Sequence changes in a minibinder against a HicB-like antitoxin

The target is the HicB-like antitoxin of toxin-antitoxin system domain-containing protein from Candidatus Curtissbacteria.

Target sequence, possibly one domain of the protein: MKFVSDQYTFRVIFESDEGGYHAYVPVLVGCHTWGKTLEEVRENIREAIKSHVGSLIKDGQKVPAEIGFEGLEIFSANELQSPRA

Starting binder sequence: QYRIILEVLEERPKSRREFFERLRARGYPGSLPSKNPRIGYLYERYVHGEASEEETEELKRLLREQ

Predicted complex (target, then binder):
Amino acid sequence: MKFVSDQYTFRVIFESDEGGYHAYVPVLVGCHTWGKTLEEVRENIREAIKSHVGSLIKDGQKVPAEIGFEGLEIFSANELQSPRA
Amino acid sequence: QYRIILEVLEERPKSRREFFERLRARGYPGSLPSKNPRIGYLYERYVHGEASEEETEELKRLLREQ
Repeated sequence: MKFVSDQYTFRVIFESDEGGYHAYVPVLVGCHTWGKTLEEVRENIREAIKSHVGSLIKDGQKVPAEIGFEGLEIFSANELQSPRA
Repeated sequence: QYRIILEVLEERPKSRREFFERLRARGYPGSLPSKNPRIGYLYERYVHGEASEEETEELKRLLREQ
């Protein structure tokens, strides 16, 4: 077995794109897919990740690890108003 | 292994949706792992719609050389 953990986590970015969704994995350079619905693109990106990671392992390359985190910060429009002198 | 992506690039898809739809029609999941960092960079730019015509031609040339 060439895995060093029981679990692997990959951030996935989903973007609306031309009547569907584009998805990609920032730490897996080249790992992209597209799907017409969110459900479809989630299925497609999981499949793409498995294929990408499988190729890395087959080629003797290390599987990249997430080294950060992300969050969402929510502001009201009122909070973003500039004070006027 | 790069042949499917090269074939679709040479068809000059009109959009990201069309690019991936053509890859999927050929049984390819749309992922391009590569040991060559220049290929990885150019593919990222292409898929994000940022690649110039010159960069797209360079990507094709590099894929032909694999």

All structures here are computed, and the effect of each change is inferred from the predicted interface rather than measured.

The first step makes R17L and S31T in the starting binder, our initial template. R17, in helix 2, hydrogen bonds to the backbone of target E18 and lies against target W34, while the loop residue S31 hydrogen bonds to target H52. The pair is predicted to be very harmful. No reliable bound arrangement emerges, so there are no new contacts to read. Leucine cannot make arginine's side-chain hydrogen bond, which may matter, but the two effects cannot be separated.

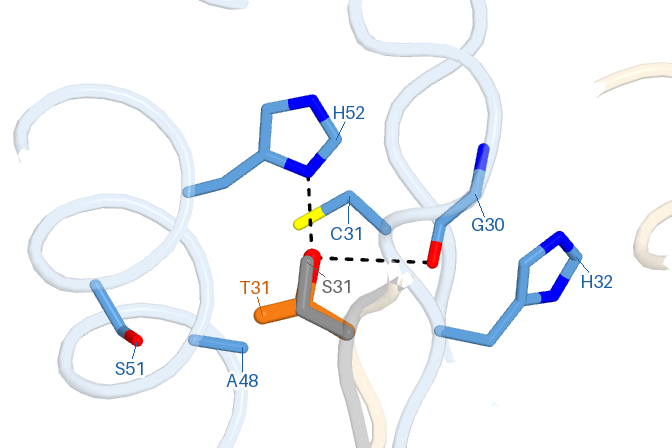
Binder S31T near target G30, S51 and H52, with the old side chain gray, the new one orange and target residues blue. Dashes in these pictures mark polar contacts in a single prediction; the text follows the consensus of the predictions, so the two can differ.

Next come L32M and P33V in the binder's loop. L32 pairs backbone to backbone with target G30, and P33 rests on H52 and S55 of a target helix. These changes are predicted to be helpful, and both enter the template. M32 keeps the backbone bond, V33 additionally reaches target L56, and binder G30 gains a backbone bond to target H32. Binder P29 and S31 now meet target S51 too, so the loop as a whole may be seated better.

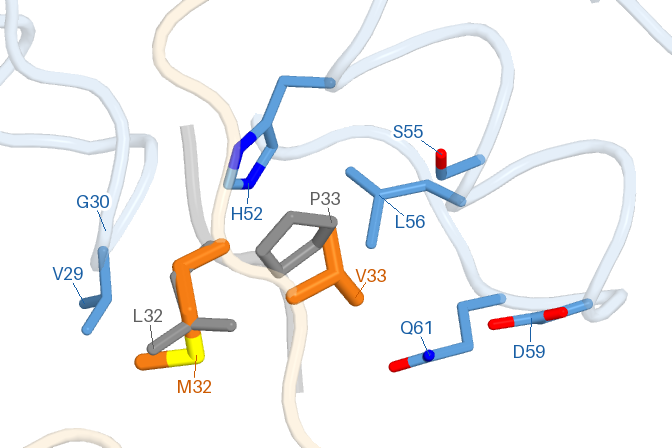
Binder P33V and L32M with target G30, H52, S55 and L56.

V47M alters a helix 3 residue that sits against target H32. The prediction is that this is helpful, and it is carried forward. Methionine has the same partner, while the loop gives up its recent contacts from G30 to target H32 and from S31 to target S51. A longer, flexible side chain may fit the histidine ring better, though the contacts do not explain the gain.

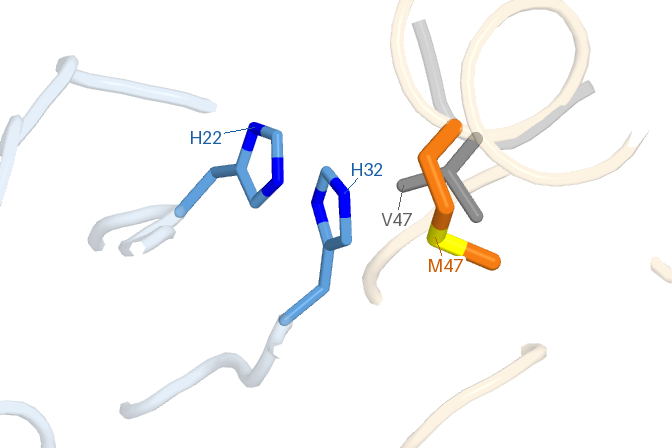
Binder V47M beside target H22 and H32.

The fourth step combines R16K, F20Y, R24H and V33I. In helix 2, R16 forms a salt bridge with target D17 and touches target H22, F20 covers target strand residues H32, T33 and W34, and R24 hydrogen bonds to target N44. V33 lies on the target helix. This set is predicted to be strongly harmful and is dropped. K16 retains the salt bridge, but Y20 trades target H32 for H22, H24 has no lasting partner, and I33 loses target S55. Any of these could contribute.

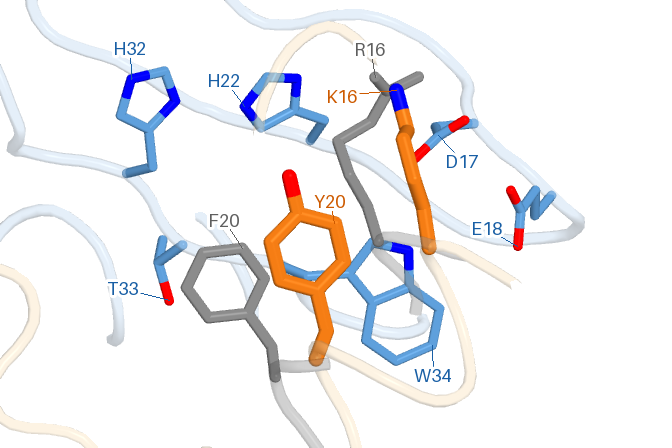
Binder F20Y and R16K with target D17, H22, H32 and W34.

V33I is then paired with H48Y. V33 contacts target H52, S55 and L56, and H48, in helix 3, meets target Y24 and H32. The predicted harm is large, so the template stands. Y48 adds target H22 to its partners, while I33 again loses target S55. Both replacements are bigger, and one or both sites may have little room to spare.

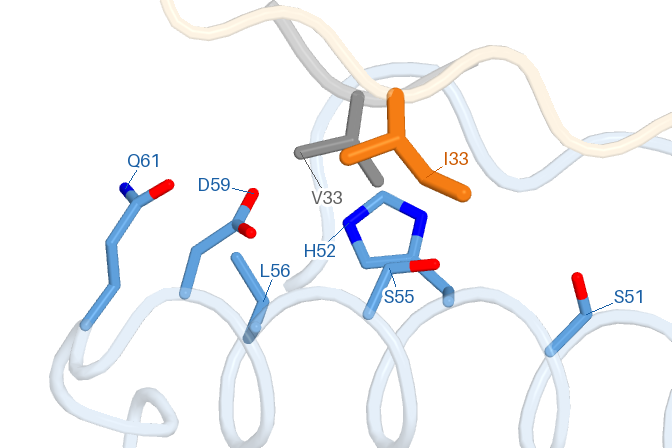
Binder V33I facing target H52, S55 and L56.

In step six the changes are P29A and E44V. Loop residue P29 leans on target E47 and S51. E44, in helix 3, touches target V29 and hydrogen bonds to target H32 and the backbone of target G30. Together they are predicted to be harmful, and neither is kept. A29 holds only target E47, and V44 merely grazes the glutamate's former partners. Losing the hydrogen bonds at binder position 44 is a plausible cause.

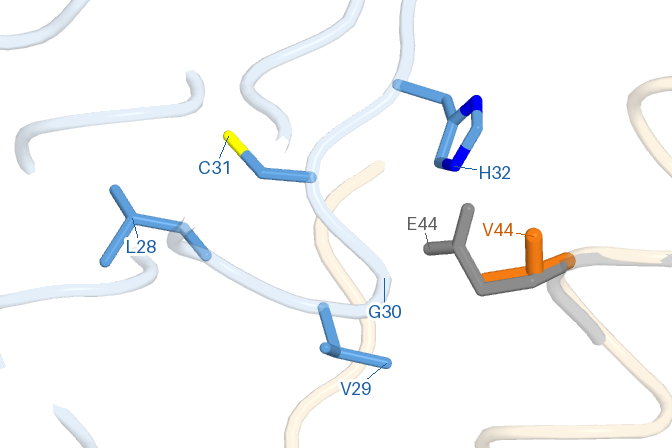
Binder E44V next to target V29, G30 and H32.

R17Y and E44N replace the arginine bonded to target E18 and the glutamate bonded to target G30 and H32. The combination is set aside, being predicted to be very harmful. Y17 stays on target W34 without the E18 bond, whereas the asparagine keeps both hydrogen bonds but loses the close packing. Hydrogen bonding alone may be insufficient at binder position 44, or the cost may lie at 17.

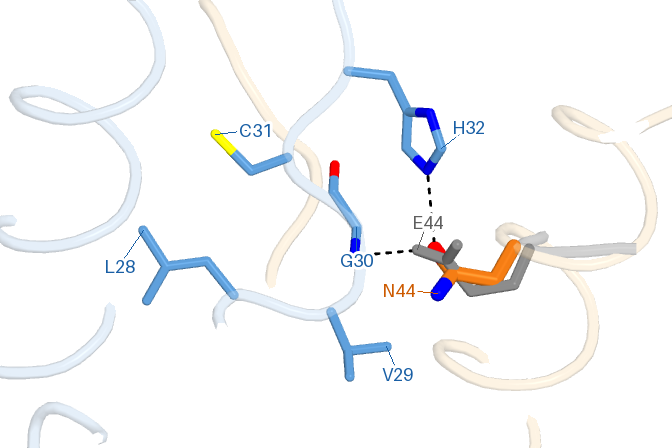
Binder E44N with target residues L28 through H32.

Step eight brings R17M, F20H, P29I and M47L. On the target, R17 contacts E18 and W34, F20 spans H32 to W34, P29 meets E47 and S51, and M47 touches H32. Predicted to be severely harmful, these leave the template unchanged. Binder H20 and L47 keep the same partners, M17 loses the bond to target E18, and I29 exchanges target S51 for A48. The lost charge at 17 and the more polar ring at 20 are both suspects.

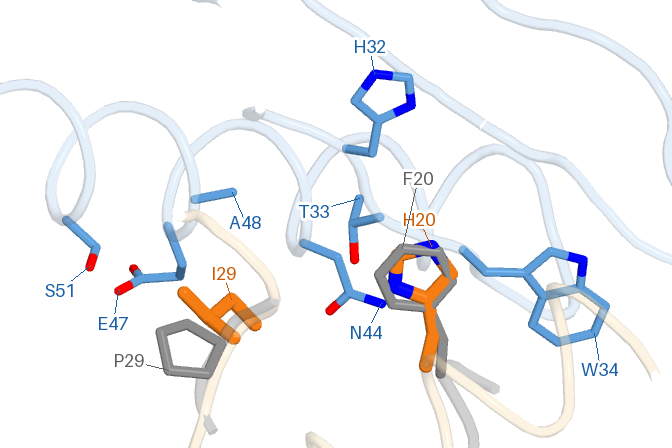
Binder P29I and F20H with target H32, W34, E47, A48 and S51.

E44S and H48K both fall in helix 3, where E44 engages target V29, G30 and H32, and H48 lies against target Y24 and H32. The predicted effect is very harmful, and both are discarded. Lysine retains the histidine's partners, but serine keeps only the bond to target H32, probably being too short for the rest. Binder R16 also loses its packing against target D17 and H22.

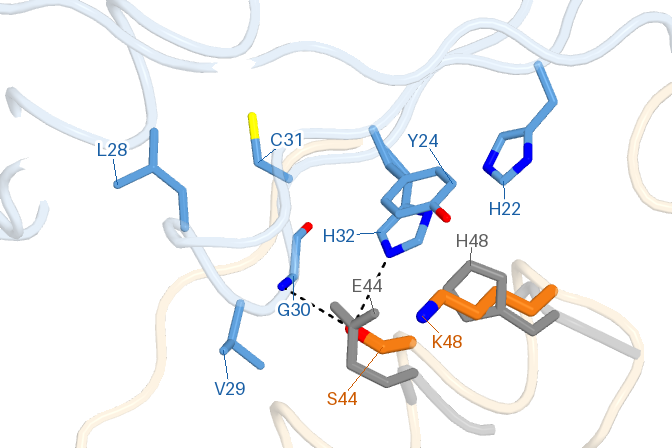
Binder E44S and H48K near target Y24, V29, G30 and H32.

The tenth step makes R16G, F20Y, H48K and T56V. R16 supplies the salt bridge to target D17, F20 and H48 both touch target H32, and T56, in helix 4, makes no persistent contact. This group is predicted to be harmful and is not adopted. The salt bridge disappears, Y20 leaves target H32 and bonds to target N44, K48 keeps the old partners, and V56 stays uninvolved. The penalty is smaller than in step nine, which shares H48K, hinting that E44S mattered there.

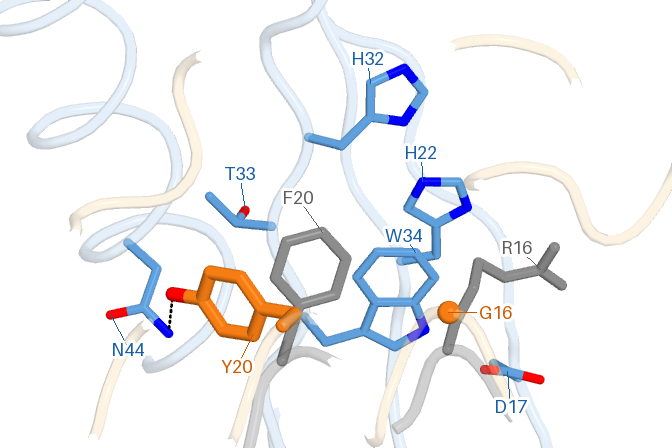
Binder F20Y and R16G with target D17, H32, W34 and N44.

K35R changes a loop lysine that rests against target D59. It is predicted to be harmless but offers no clear gain, so the template keeps lysine. Arginine hydrogen bonds to the backbone of target D59 and touches target Q61, apparently an even trade.

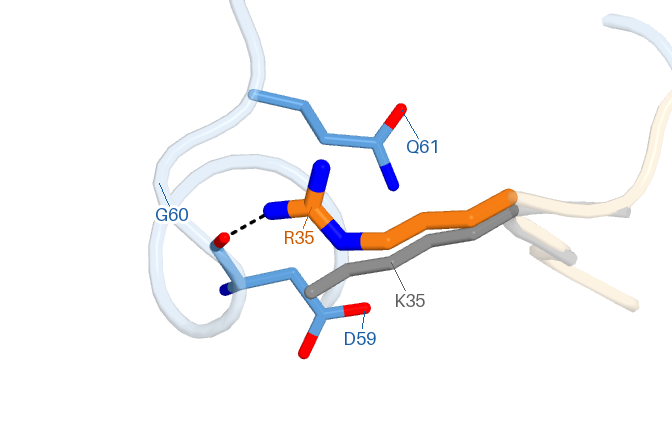
Binder K35R beside target D59, G60 and Q61.

Step twelve introduces S15N, R17K, S31T and K35Q. S15, just before helix 2, and R17 both hydrogen bond to target E18. S31 contacts target A48 and H52, and K35 touches target D59. The set is predicted to be helpful, and all four join the template. N15 and K17 lie against target E18 without those hydrogen bonds, and Q35 moves to target Q61. T31 keeps the bond to target H52, meets target S51 and gains a bond to the backbone of target G30, against which binder M32 now nestles. A snugger loop is a reasonable explanation, though no change is isolated. Since S31T is tolerated here, R17L becomes the likelier culprit in step one.

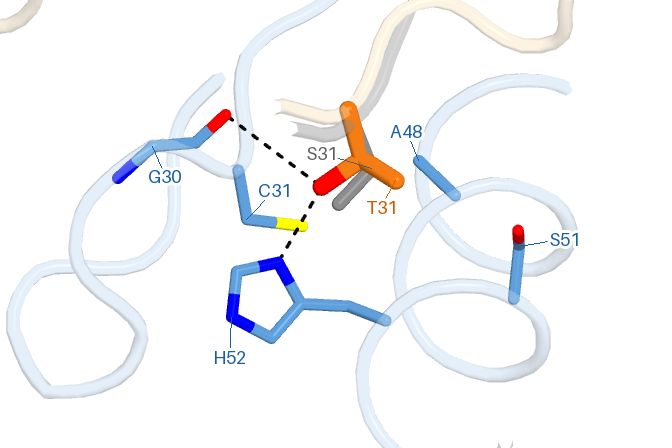
Binder S31T among target G30, A48, S51 and H52.

R16Y, F20D, M32Q and G40A follow. R16 pairs with target D17, F20 covers the target strand, M32 bonds to target G30, and G40, in helix 3, only brushes target V29. They are predicted to be highly harmful and are rejected. The binder can no longer be placed with confidence. Removing a salt bridge while putting a carboxylate on an aromatic surface could account for that.

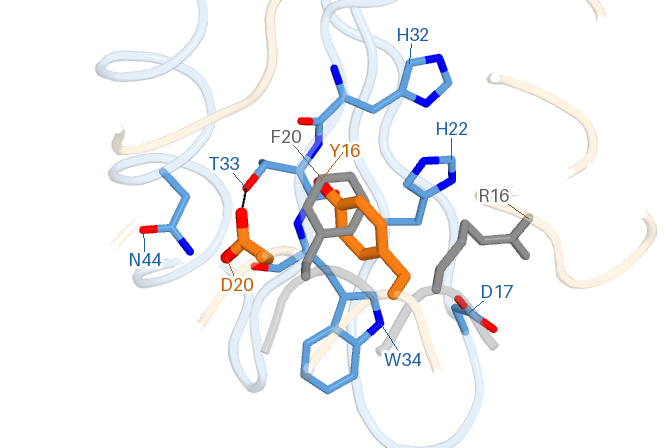
Binder R16Y and F20D with target D17, H22, H32 and W34.

E44R, on its own, reverses the charge of the residue that engages target V29, G30 and H32. This single change is predicted to be very harmful, so glutamate stays. Arginine abandons all three partners and bonds to the backbone of target P26 instead. Taken with the valine, asparagine and serine variants, this suggests that the site needs both glutamate's length and its hydrogen bond acceptors.

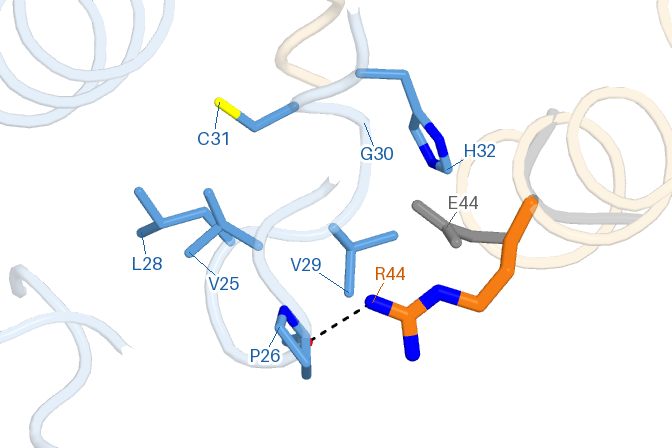
Binder E44R with target P26, V29, G30 and H32.

G30H adds a side chain to a binder loop glycine that scarcely reaches target G30 and H32. In the prediction it is harmless, with little difference either way, and it is not retained. The histidine settles against target A48, so there seems to be room here but little to gain by filling it.

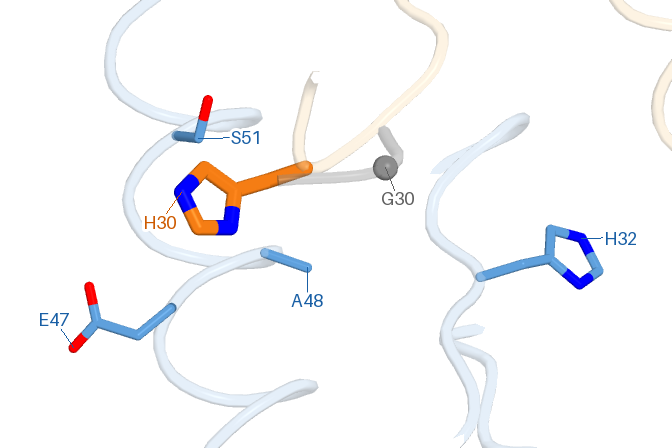
Binder G30H near target H32, E47, A48 and S51.

F20M replaces the helix 2 ring that lies across target H32, T33 and W34. The change is predicted to be harmful, and phenylalanine remains. Methionine keeps target T33 and W34 but loses H32, as tyrosine did. Histidine kept all three in a design that still fared badly, so both coverage and a nonpolar ring probably count.

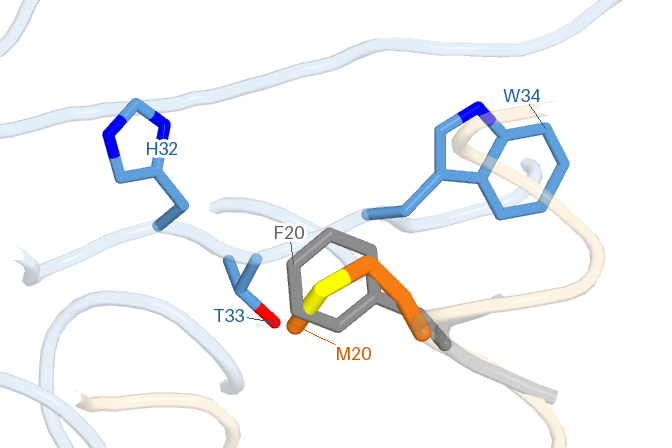
Binder F20M against target H32, T33 and W34.

The best design is therefore the template from step twelve, carrying S15N, R17K, S31T, L32M, P33V, K35Q and V47M. Its interface is confidently modelled and predicted to be far better than the starting one.

Final binder sequence: QYRIILEVLEERPKNRKEFFERLRARGYPGTMVSQNPRIGYLYERYMHGEASEEETEELKRLLREQ

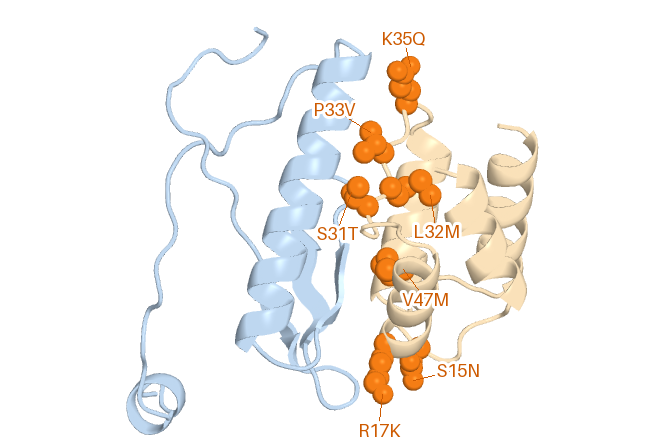
The final complex, with the target pale blue, the binder pale orange and side chains that differ from the start as orange spheres.

The predictions favor a binder that surrounds target H32 and its neighbors. The clearest preferences, each supported by a single change, are glutamate at binder position 44, phenylalanine at 20 and methionine over valine at 47, with binder Y43 and H48 completing that patch. Evidence from combined changes favors arginine at 16 for the salt bridge to target D17, and a long, positive side chain at 17 beside target E18 and W34. In the binder's loop, it favors proline at 29, threonine at 31 for bonds to target G30 and H52, methionine at 32 with its backbone bond intact, and a compact valine at 33 against the target helix. Binder positions 30 and 35 appear more forgiving.

The predictions argue most directly against replacing binder E44 or F20. Less certainly, since these came only in combinations, they disfavor uncharged residues at 17, isoleucine at 33 and substitutions at 16, 29 or 48.